User: The target is a type II toxin-antitoxin system HigB family toxin from Alphaproteobacteria.

Target sequence: MGTCCLRSCVRSLAPSVERWYALVKAANWTSTGDVQKAAPRAKVLNSERVRFEIAGGDFRLVAAFDFRRQIAFVKFVGTHAEYDRIDALTVSHF

Starting nanobody, numbered sequentially: DVQLVESGGGLVQPGGSLRLSCAASGFTLSEAYASWFRQAPGKEREFIGAIFGPNGNTYYADSEKGRFTISRDNSKNTLYLQMNSLRPEDTAVYYCAAISLAILKLGSSDKYWGQGTLVTVSS

The predicted pose of the binder on its target:
């Protein structure tokens, strides 16, 4: 259940990108497997792309990783509904 | 190199309006997650809202509905916060912040803060 015991306990909606940023900056990932272990609710989409759930699942973030260069390219951030309208394998909003 | 500079703060009467500016240099604002925060005396820093993406989509904290508007002028590489119907409780130092999203180097800091601009709402 993604809902806390009271709706008022869900105060982590902002800044949700900031918390994801902190997680990624603290990590030393070398594969999408490492990403999945560190973020079990994330979904590996292919060898480069991972979809993350942020803000308790209300938002989606898609990042493409270049593990050799240690670079992440954020490709999409949006609500769950917005995510359902895009192709996660090809989206490039950034 | 990378710099964010806020301006536009000052003294304003309750019910008044004020527009804050945040001029960015050393990076392209349209490729960043750009946001506004504020910190009132004795309180924790509070998220107001953010703007990002090619269409300039905005996202606001639930508590900031309808009074504050975030916008971006890409030709001036500048972020704005329009504040309307100001109240004494809005008195705070206002900060802009940005995270580059186009290319995010792991293990280095790509989050930047301005120095802040003081807004005082008082009669």
């Amino acid at each position: 259940m993604g809902t806390c015991c009271l709706r008022s306990c869900v105060r982590s909606l902002a800044p949700s990108v900031e918390r994801w940023y902190a997680l990624v900056k603290a990590a030393n990932w070398t594969s999408t497997g490492d990403v999945q272990k560190a973020a079990p609710r994330a979904k590996v989409l292919n060898s480069e792309r991972v979809r993350f759930e942020i803000a308790g699942g209300d938002f989606r973030l898609v990042a493409a990783f270049d593990f050799r260069r240690q670079i992440a390219f954020v490709k999409f951030v949006g609500t769950h509904a917005e995510y359902d309208r895009i192709d996660a394998l090809t989206v490039s909003h950034f | 190199d990378v710099q964010l500079v806020e301006s536009g703060g000052g003294l304003v009467q309750p019910g008044g309006s004020l527009r804050l500016s945040c001029a960015a240099s050393g990076f392209t604002l349209s490729e960043a997650y750009a946001s506004w925060f504020r910190q009132a005396p004795g309180k924790e820093r509070e998220f107001i809202g953010a703007i990002f993406g090619p269409n300039g989509n905005t996202y606001y904290a639930d508590s900031e509905k309808g009074r504050f508007t975030i916008s971006r002028d890409n030709s001036k590489n500048t972020l704005y916060l329009q504040m309307n119907s100001l109240r004494p409780e809005d008195t705070a130092v206002y900060y802009c912040a940005a995270i580059s999203l186009a290319i995010l180097k792991l293990g280095s800091s790509d989050k930047y803060w301005g120095q802040g601009t003081l807004v005082t709402v008082s009669s």

Model: All structures and binding effects here are computed predictions rather than measurements.

User: How does the Glu31Asn, Asn57Tyr mutant stack up against the starting binder?

Model: Ahead in predicted binding, so it becomes the incumbent. Neither original residue holds a steady contact. In CDR2, Tyr57 now rests against target Gly78 and Glu82 and hydrogen-bonds to the latter, while Asn31 in CDR1 grazes target Phe94. Tyrosine's reach may help, but the mutations are not separated.

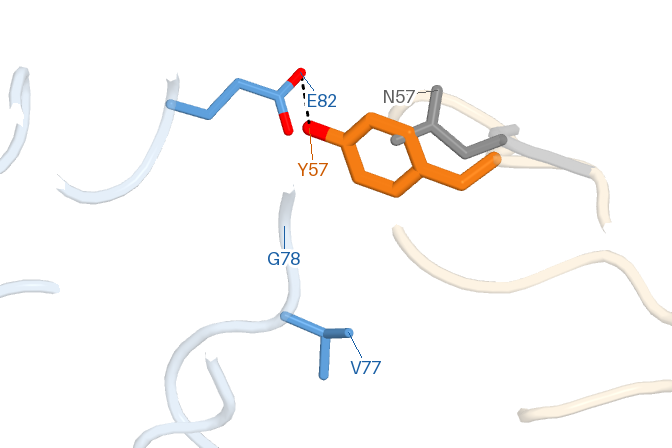
Asn57Tyr near target Gly78 and Glu82, with the old binder overlaid on the new pose: old side chain gray, new orange, target blue. Each close-up shows one of several predicted models, with close polar atoms joined by dashes; the text counts only contacts that most of the models share.

User: Give a verdict on Ile103Leu: tighter, looser or the same?

Model: About the same, as modelled, so the incumbent stays. This CDR3 side chain keeps target Phe73 and adds Ile71, without evident benefit.

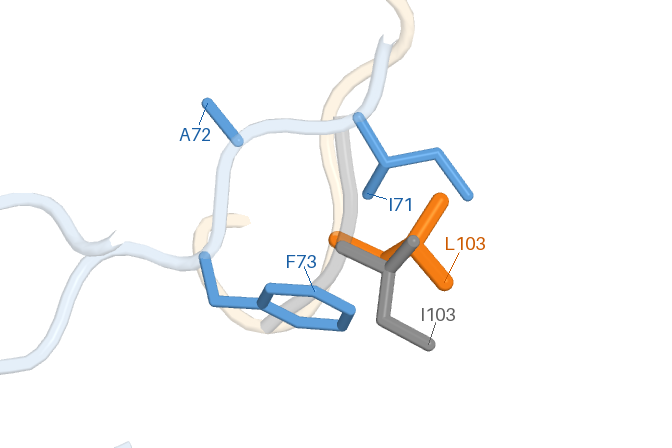
Ile103Leu beside target Ile71, Ala72 and Phe73.

User: Characterise the outcome of Ile99Val with Leu106Trp.

Model: Impaired predicted binding; both are dropped. Valine retains isoleucine's contact with target Tyr21. Tryptophan keeps leucine's target partners, Phe65, Gln70 and Ile71, and reaches others, including Val24 and Trp29. Its bulk may fit poorly, or valine may be too small.

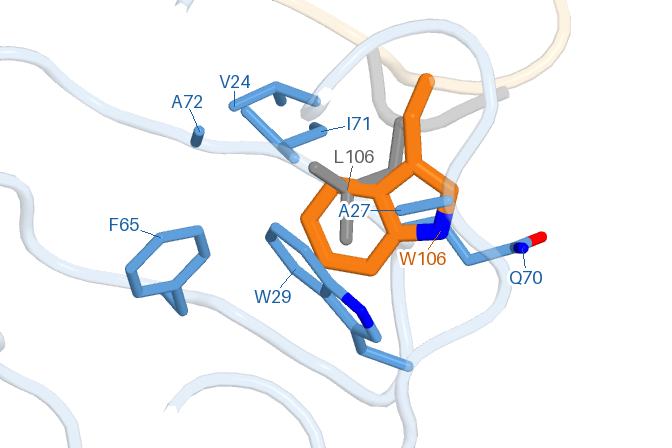
Leu106Trp among target Val24, Trp29, Phe65, Gln70 and Ile71.

User: Does Tyr57Ser weaken or strengthen the binder's grip?

Model: It weakens the predicted grip, so tyrosine stays. Serine still hydrogen-bonds to target Glu82 but no longer packs against it or Gly78, and binder Phe52 loses target Val17. A hydroxyl alone apparently cannot replace the ring.

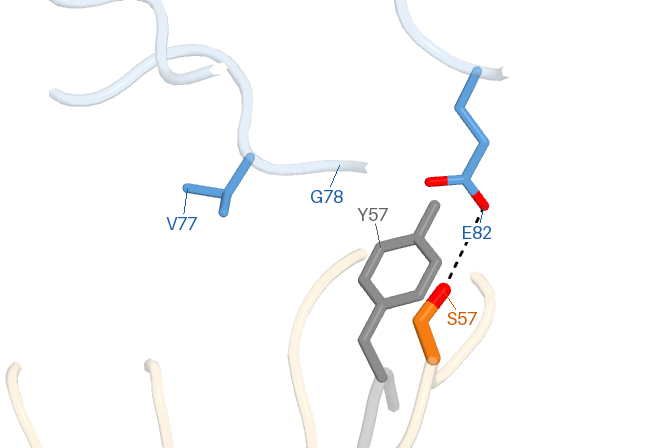
Tyr57Ser beside target Val77, Gly78 and Glu82.

User: Does Phe52Leu improve binding?

Model: Yes, by prediction, and this mutant becomes the incumbent. In CDR2, leucine keeps target Leu13 and Val77 while giving up Val17. A smaller aliphatic group may settle more comfortably on this hydrophobic patch, though the contacts alone do not explain the gain.

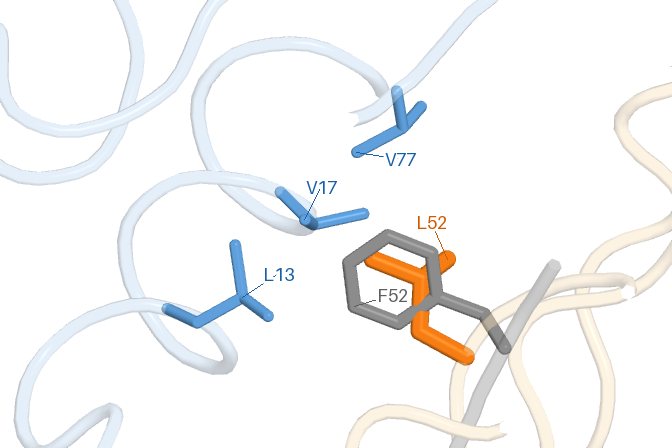
Phe52Leu with target Leu13, Val17 and Val77.

User: Which direction does binding move with Tyr57Ser on this incumbent?

Model: Downward in the model, so Tyr57 remains. Here tyrosine lies against target Leu6, Leu13, Phe59 and Gly78 and hydrogen-bonds to Glu82; serine holds nothing steadily. Binder Tyr33 also loses its hydrogen bond to target Glu18, suggesting the ring helps seat neighbouring loops.

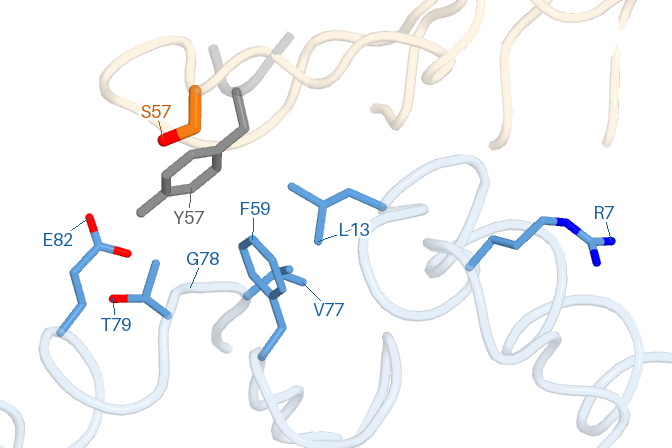
Tyr57Ser near target Leu13, Phe59, Gly78 and Glu82.

User: How does Ser108Arg plus Lys111Arg compare with the incumbent?

Model: Ahead of it in predicted binding, and both carry forward. In CDR3, Ser108 only brushes target Tyr21 and Lys25, whereas Arg108 forms a backbone-to-backbone hydrogen bond with Lys25. Arg111 preserves lysine's salt bridge to target Glu18 and backbone bond to Tyr21, but loses packing on that ring. Binder Leu106 gains target Ala27 and Trp29. The loop may sit better, through either mutation or both.

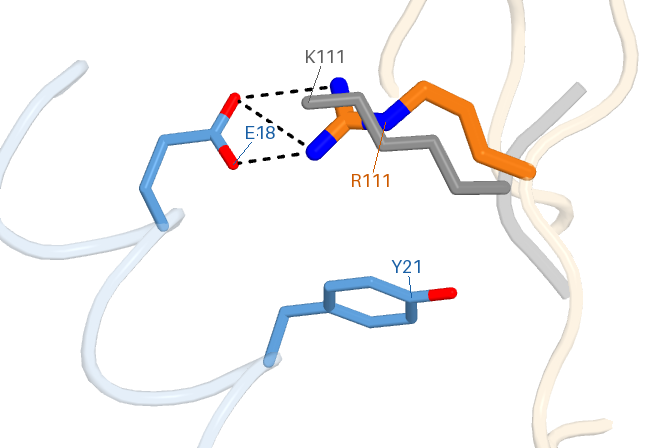
Lys111Arg with target Glu18 and Tyr21.

User: Is binding tighter, looser or the same with Leu104Ile?

Model: Much the same, as computed, so Leu104 stays. Both isomers nestle against target Trp20, Tyr21 and Ala72 and pair with Ala72's backbone. Nearby CDR3 contacts shift, but this hydrophobic site seems to accept either shape.

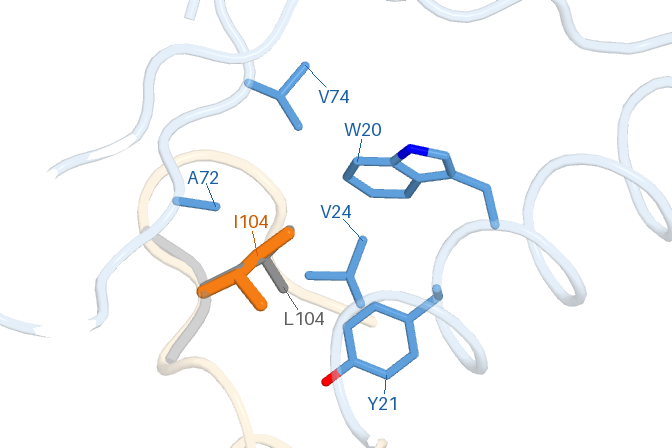
Leu104Ile among target Trp20, Tyr21 and Ala72.

User: Describe the outcome of Leu101Gln with Ser109Lys.

Model: Greatly impaired predicted binding; neither is kept. Leu101 packs against target Val74 and Phe94 and bonds to Val74's backbone, while glutamine merely skims both. Lys109 trades serine's packing and backbone bond with target Tyr21 for a glancing contact with Lys25. A polar group on a hydrophobic patch could be costly, as could neighbouring positive charges.

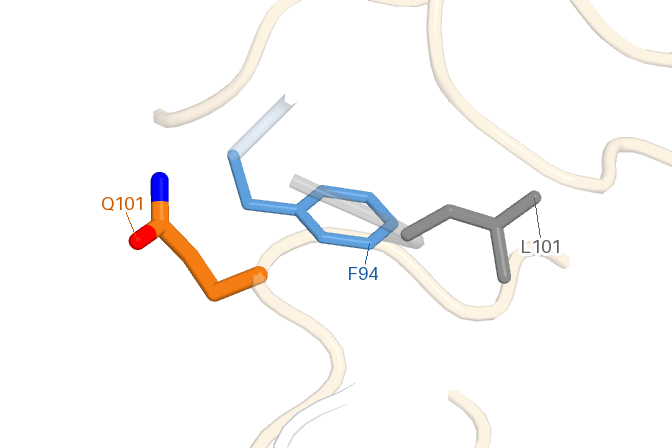
Leu101Gln near target Phe94, with the old binder overlaid on the new pose.

User: Do Tyr33Met and Ala102Phe together weaken or strengthen the grip?

Model: They weaken it sharply in the prediction, and the incumbent stands. In CDR1, methionine keeps target Val17 and Glu18 but loses tyrosine's hydrogen bond to Glu18. In CDR3, Phe102 leans on target Phe94, where alanine lightly touches that residue and the Ala72 to Val74 strand. The missing bond or the added bulk could be responsible.

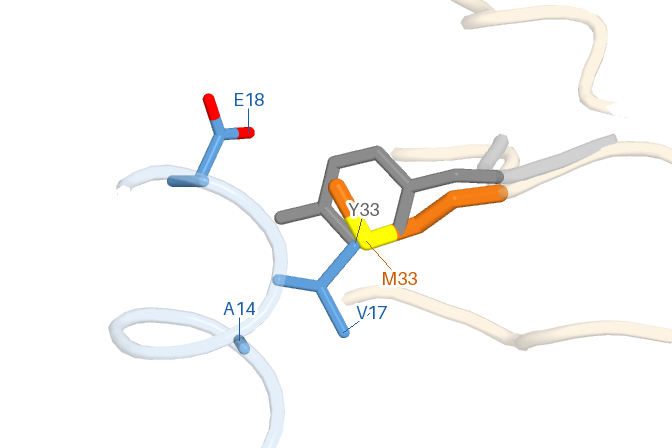
Tyr33Met beside target Ala14, Val17 and Glu18.

User: Does Tyr33Gly with Leu104Lys improve binding?

Model: No, predicted binding is far worse, and both are discarded. The mutant cannot be placed reliably on the target, so its contacts are unknown. Glycine removes the ring that meets target Val17 and Glu18, and lysine puts a charge where leucine meets target Trp20 and Tyr21. Either is plausibly harmful.

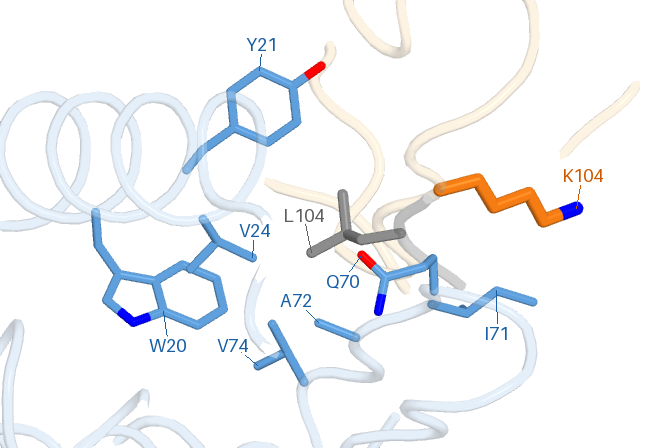
Leu104Lys with target Trp20, Tyr21 and Ala72.

User: Which way does binding move with Ile103Leu plus Ser109Asp?

Model: Upward, by prediction, making this the incumbent. Leu103 again adds target Ile71 to Phe73. Asp109 hydrogen-bonds to target Tyr21, as serine's backbone does, and shifts its packing from Tyr21 to Lys25, whose positive charge may suit it. Ile103Leu alone is neutral in an earlier background, which hints at aspartate or the combination.

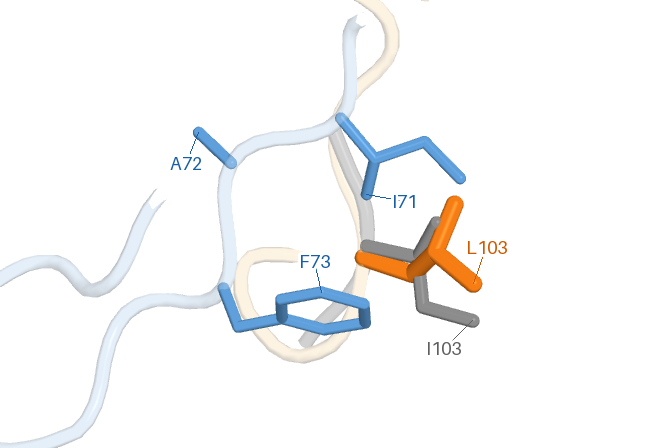
Ile103Leu alongside target Ile71, Ala72 and Phe73.

User: How does the Asn31Trp, Ile99Val mutant stack up?

Model: Behind the incumbent in predicted binding, so it is set aside. Position 31 still meets target Phe94 and position 99 target Tyr21, while binder Leu52 loses target Leu13. Both mutants containing Ile99Val fall behind, which casts suspicion on the shorter side chain without isolating it.

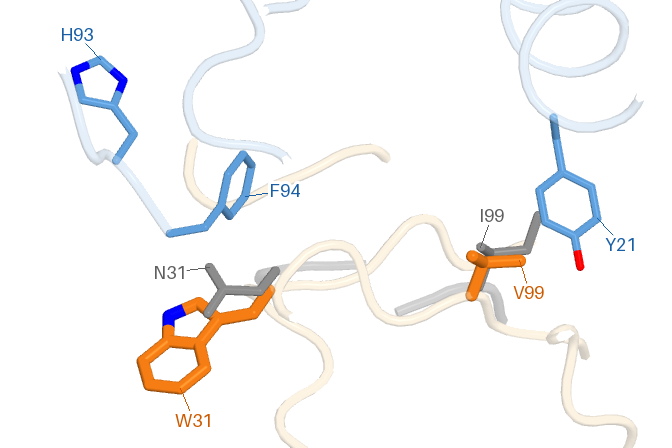
Asn31Trp and Ile99Val with target Tyr21, His93 and Phe94.

User: What is the verdict on Ser100Asp: tighter, looser or the same?

Model: Tighter, as modelled, and it joins the incumbent. Neither residue at this CDR3 position steadily touches the target, and binder Leu103 loses target Phe73, so contacts do not explain the gain. Loop shape or longer-range electrostatics might.

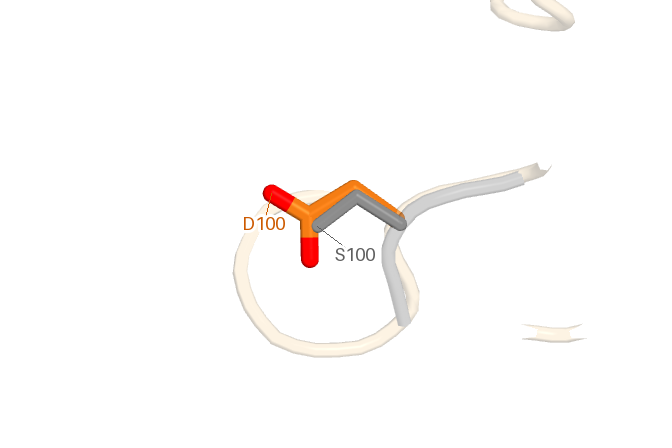
Ser100Asp, with no target residue close enough to draw.

User: Characterise the outcome of Asp110Thr with Arg111Gln.

Model: Impaired binding in the model; the incumbent holds. Both positions keep their backbone bonds to target Tyr21, and threonine adds a hydrogen bond there. Neutral glutamine, however, forfeits the salt bridge to target Glu18. That is a plausible cause, although the mutations come together and packing also shifts elsewhere.

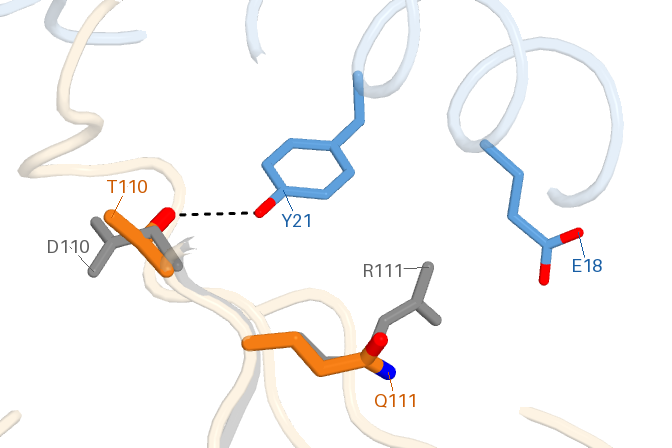
Asp110Thr and Arg111Gln beside target Glu18 and Tyr21.

User: Do Asn31His and Tyr33Trp weaken or strengthen the grip?

Model: Neither; the predicted grip is essentially unchanged, so the incumbent stays. His31 keeps target Phe94. Trp33 still covers target Ala14 and Val17, adds Leu13 and preserves the hydrogen bond to Glu18, suggesting that another aromatic donor can serve here.

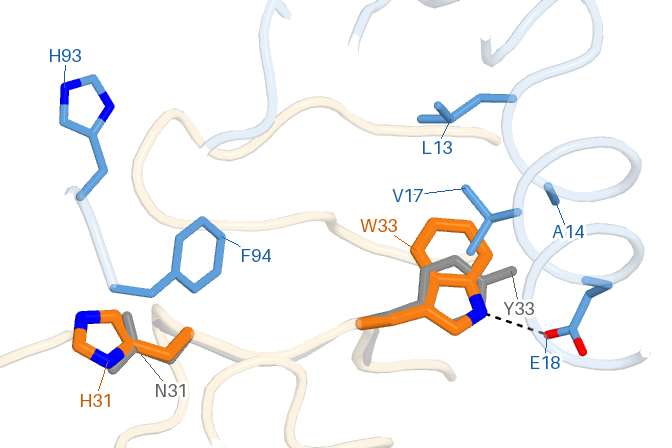
Asn31His and Tyr33Trp with target Leu13, Ala14, Val17, Glu18 and Phe94.

User: Which design is best overall?

Model: The one carrying Glu31Asn, Phe52Leu, Asn57Tyr, Ser100Asp, Ile103Leu, Ser108Arg, Ser109Asp and Lys111Arg. Its predicted binding is far better than the starting nanobody's, and its interface is modelled with confidence.

Final sequence: DVQLVESGGGLVQPGGSLRLSCAASGFTLSNAYASWFRQAPGKEREFIGAILGPNGYTYYADSEKGRFTISRDNSKNTLYLQMNSLRPEDTAVYYCAAIDLALLKLGRDDRYWGQGTLVTVSS

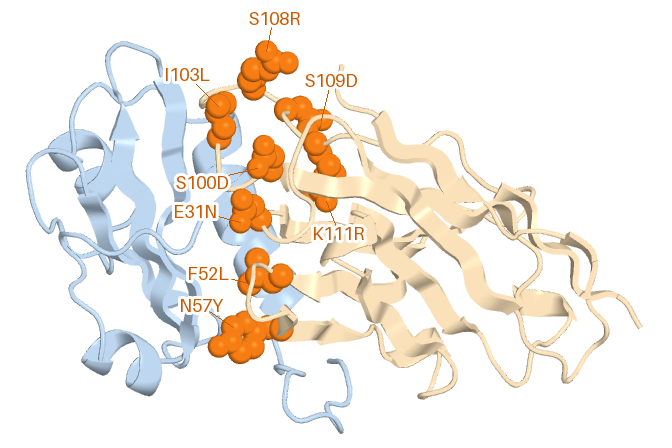
The final complex, with the target pale blue, the binder pale orange and the changed side chains as orange spheres.

User: What does this target want from a binder?

Model: The predictions favor a hydrophobic CDR3 stretch, with Leu101, Leu104 and Leu106 pairing through their backbones with target Val74, Ala72 and Gln70. Along the target helix, they favor Ile99 against Tyr21, an aromatic hydrogen-bond donor at binder position 33 and a positive charge at 111, both facing Glu18, and possibly an acid at 109 near Lys25. In CDR2, they prefer leucine at 52 and tyrosine at 57. Binder Asp100 is favored for unclear reasons.

They argue against shrinking Tyr57 to serine. With less certainty, because the mutations come in pairs, they also disfavor polar residues at binder positions 101 and 104, bulky aromatics at 102 and 106, valine at 99, and losing either bond to target Glu18.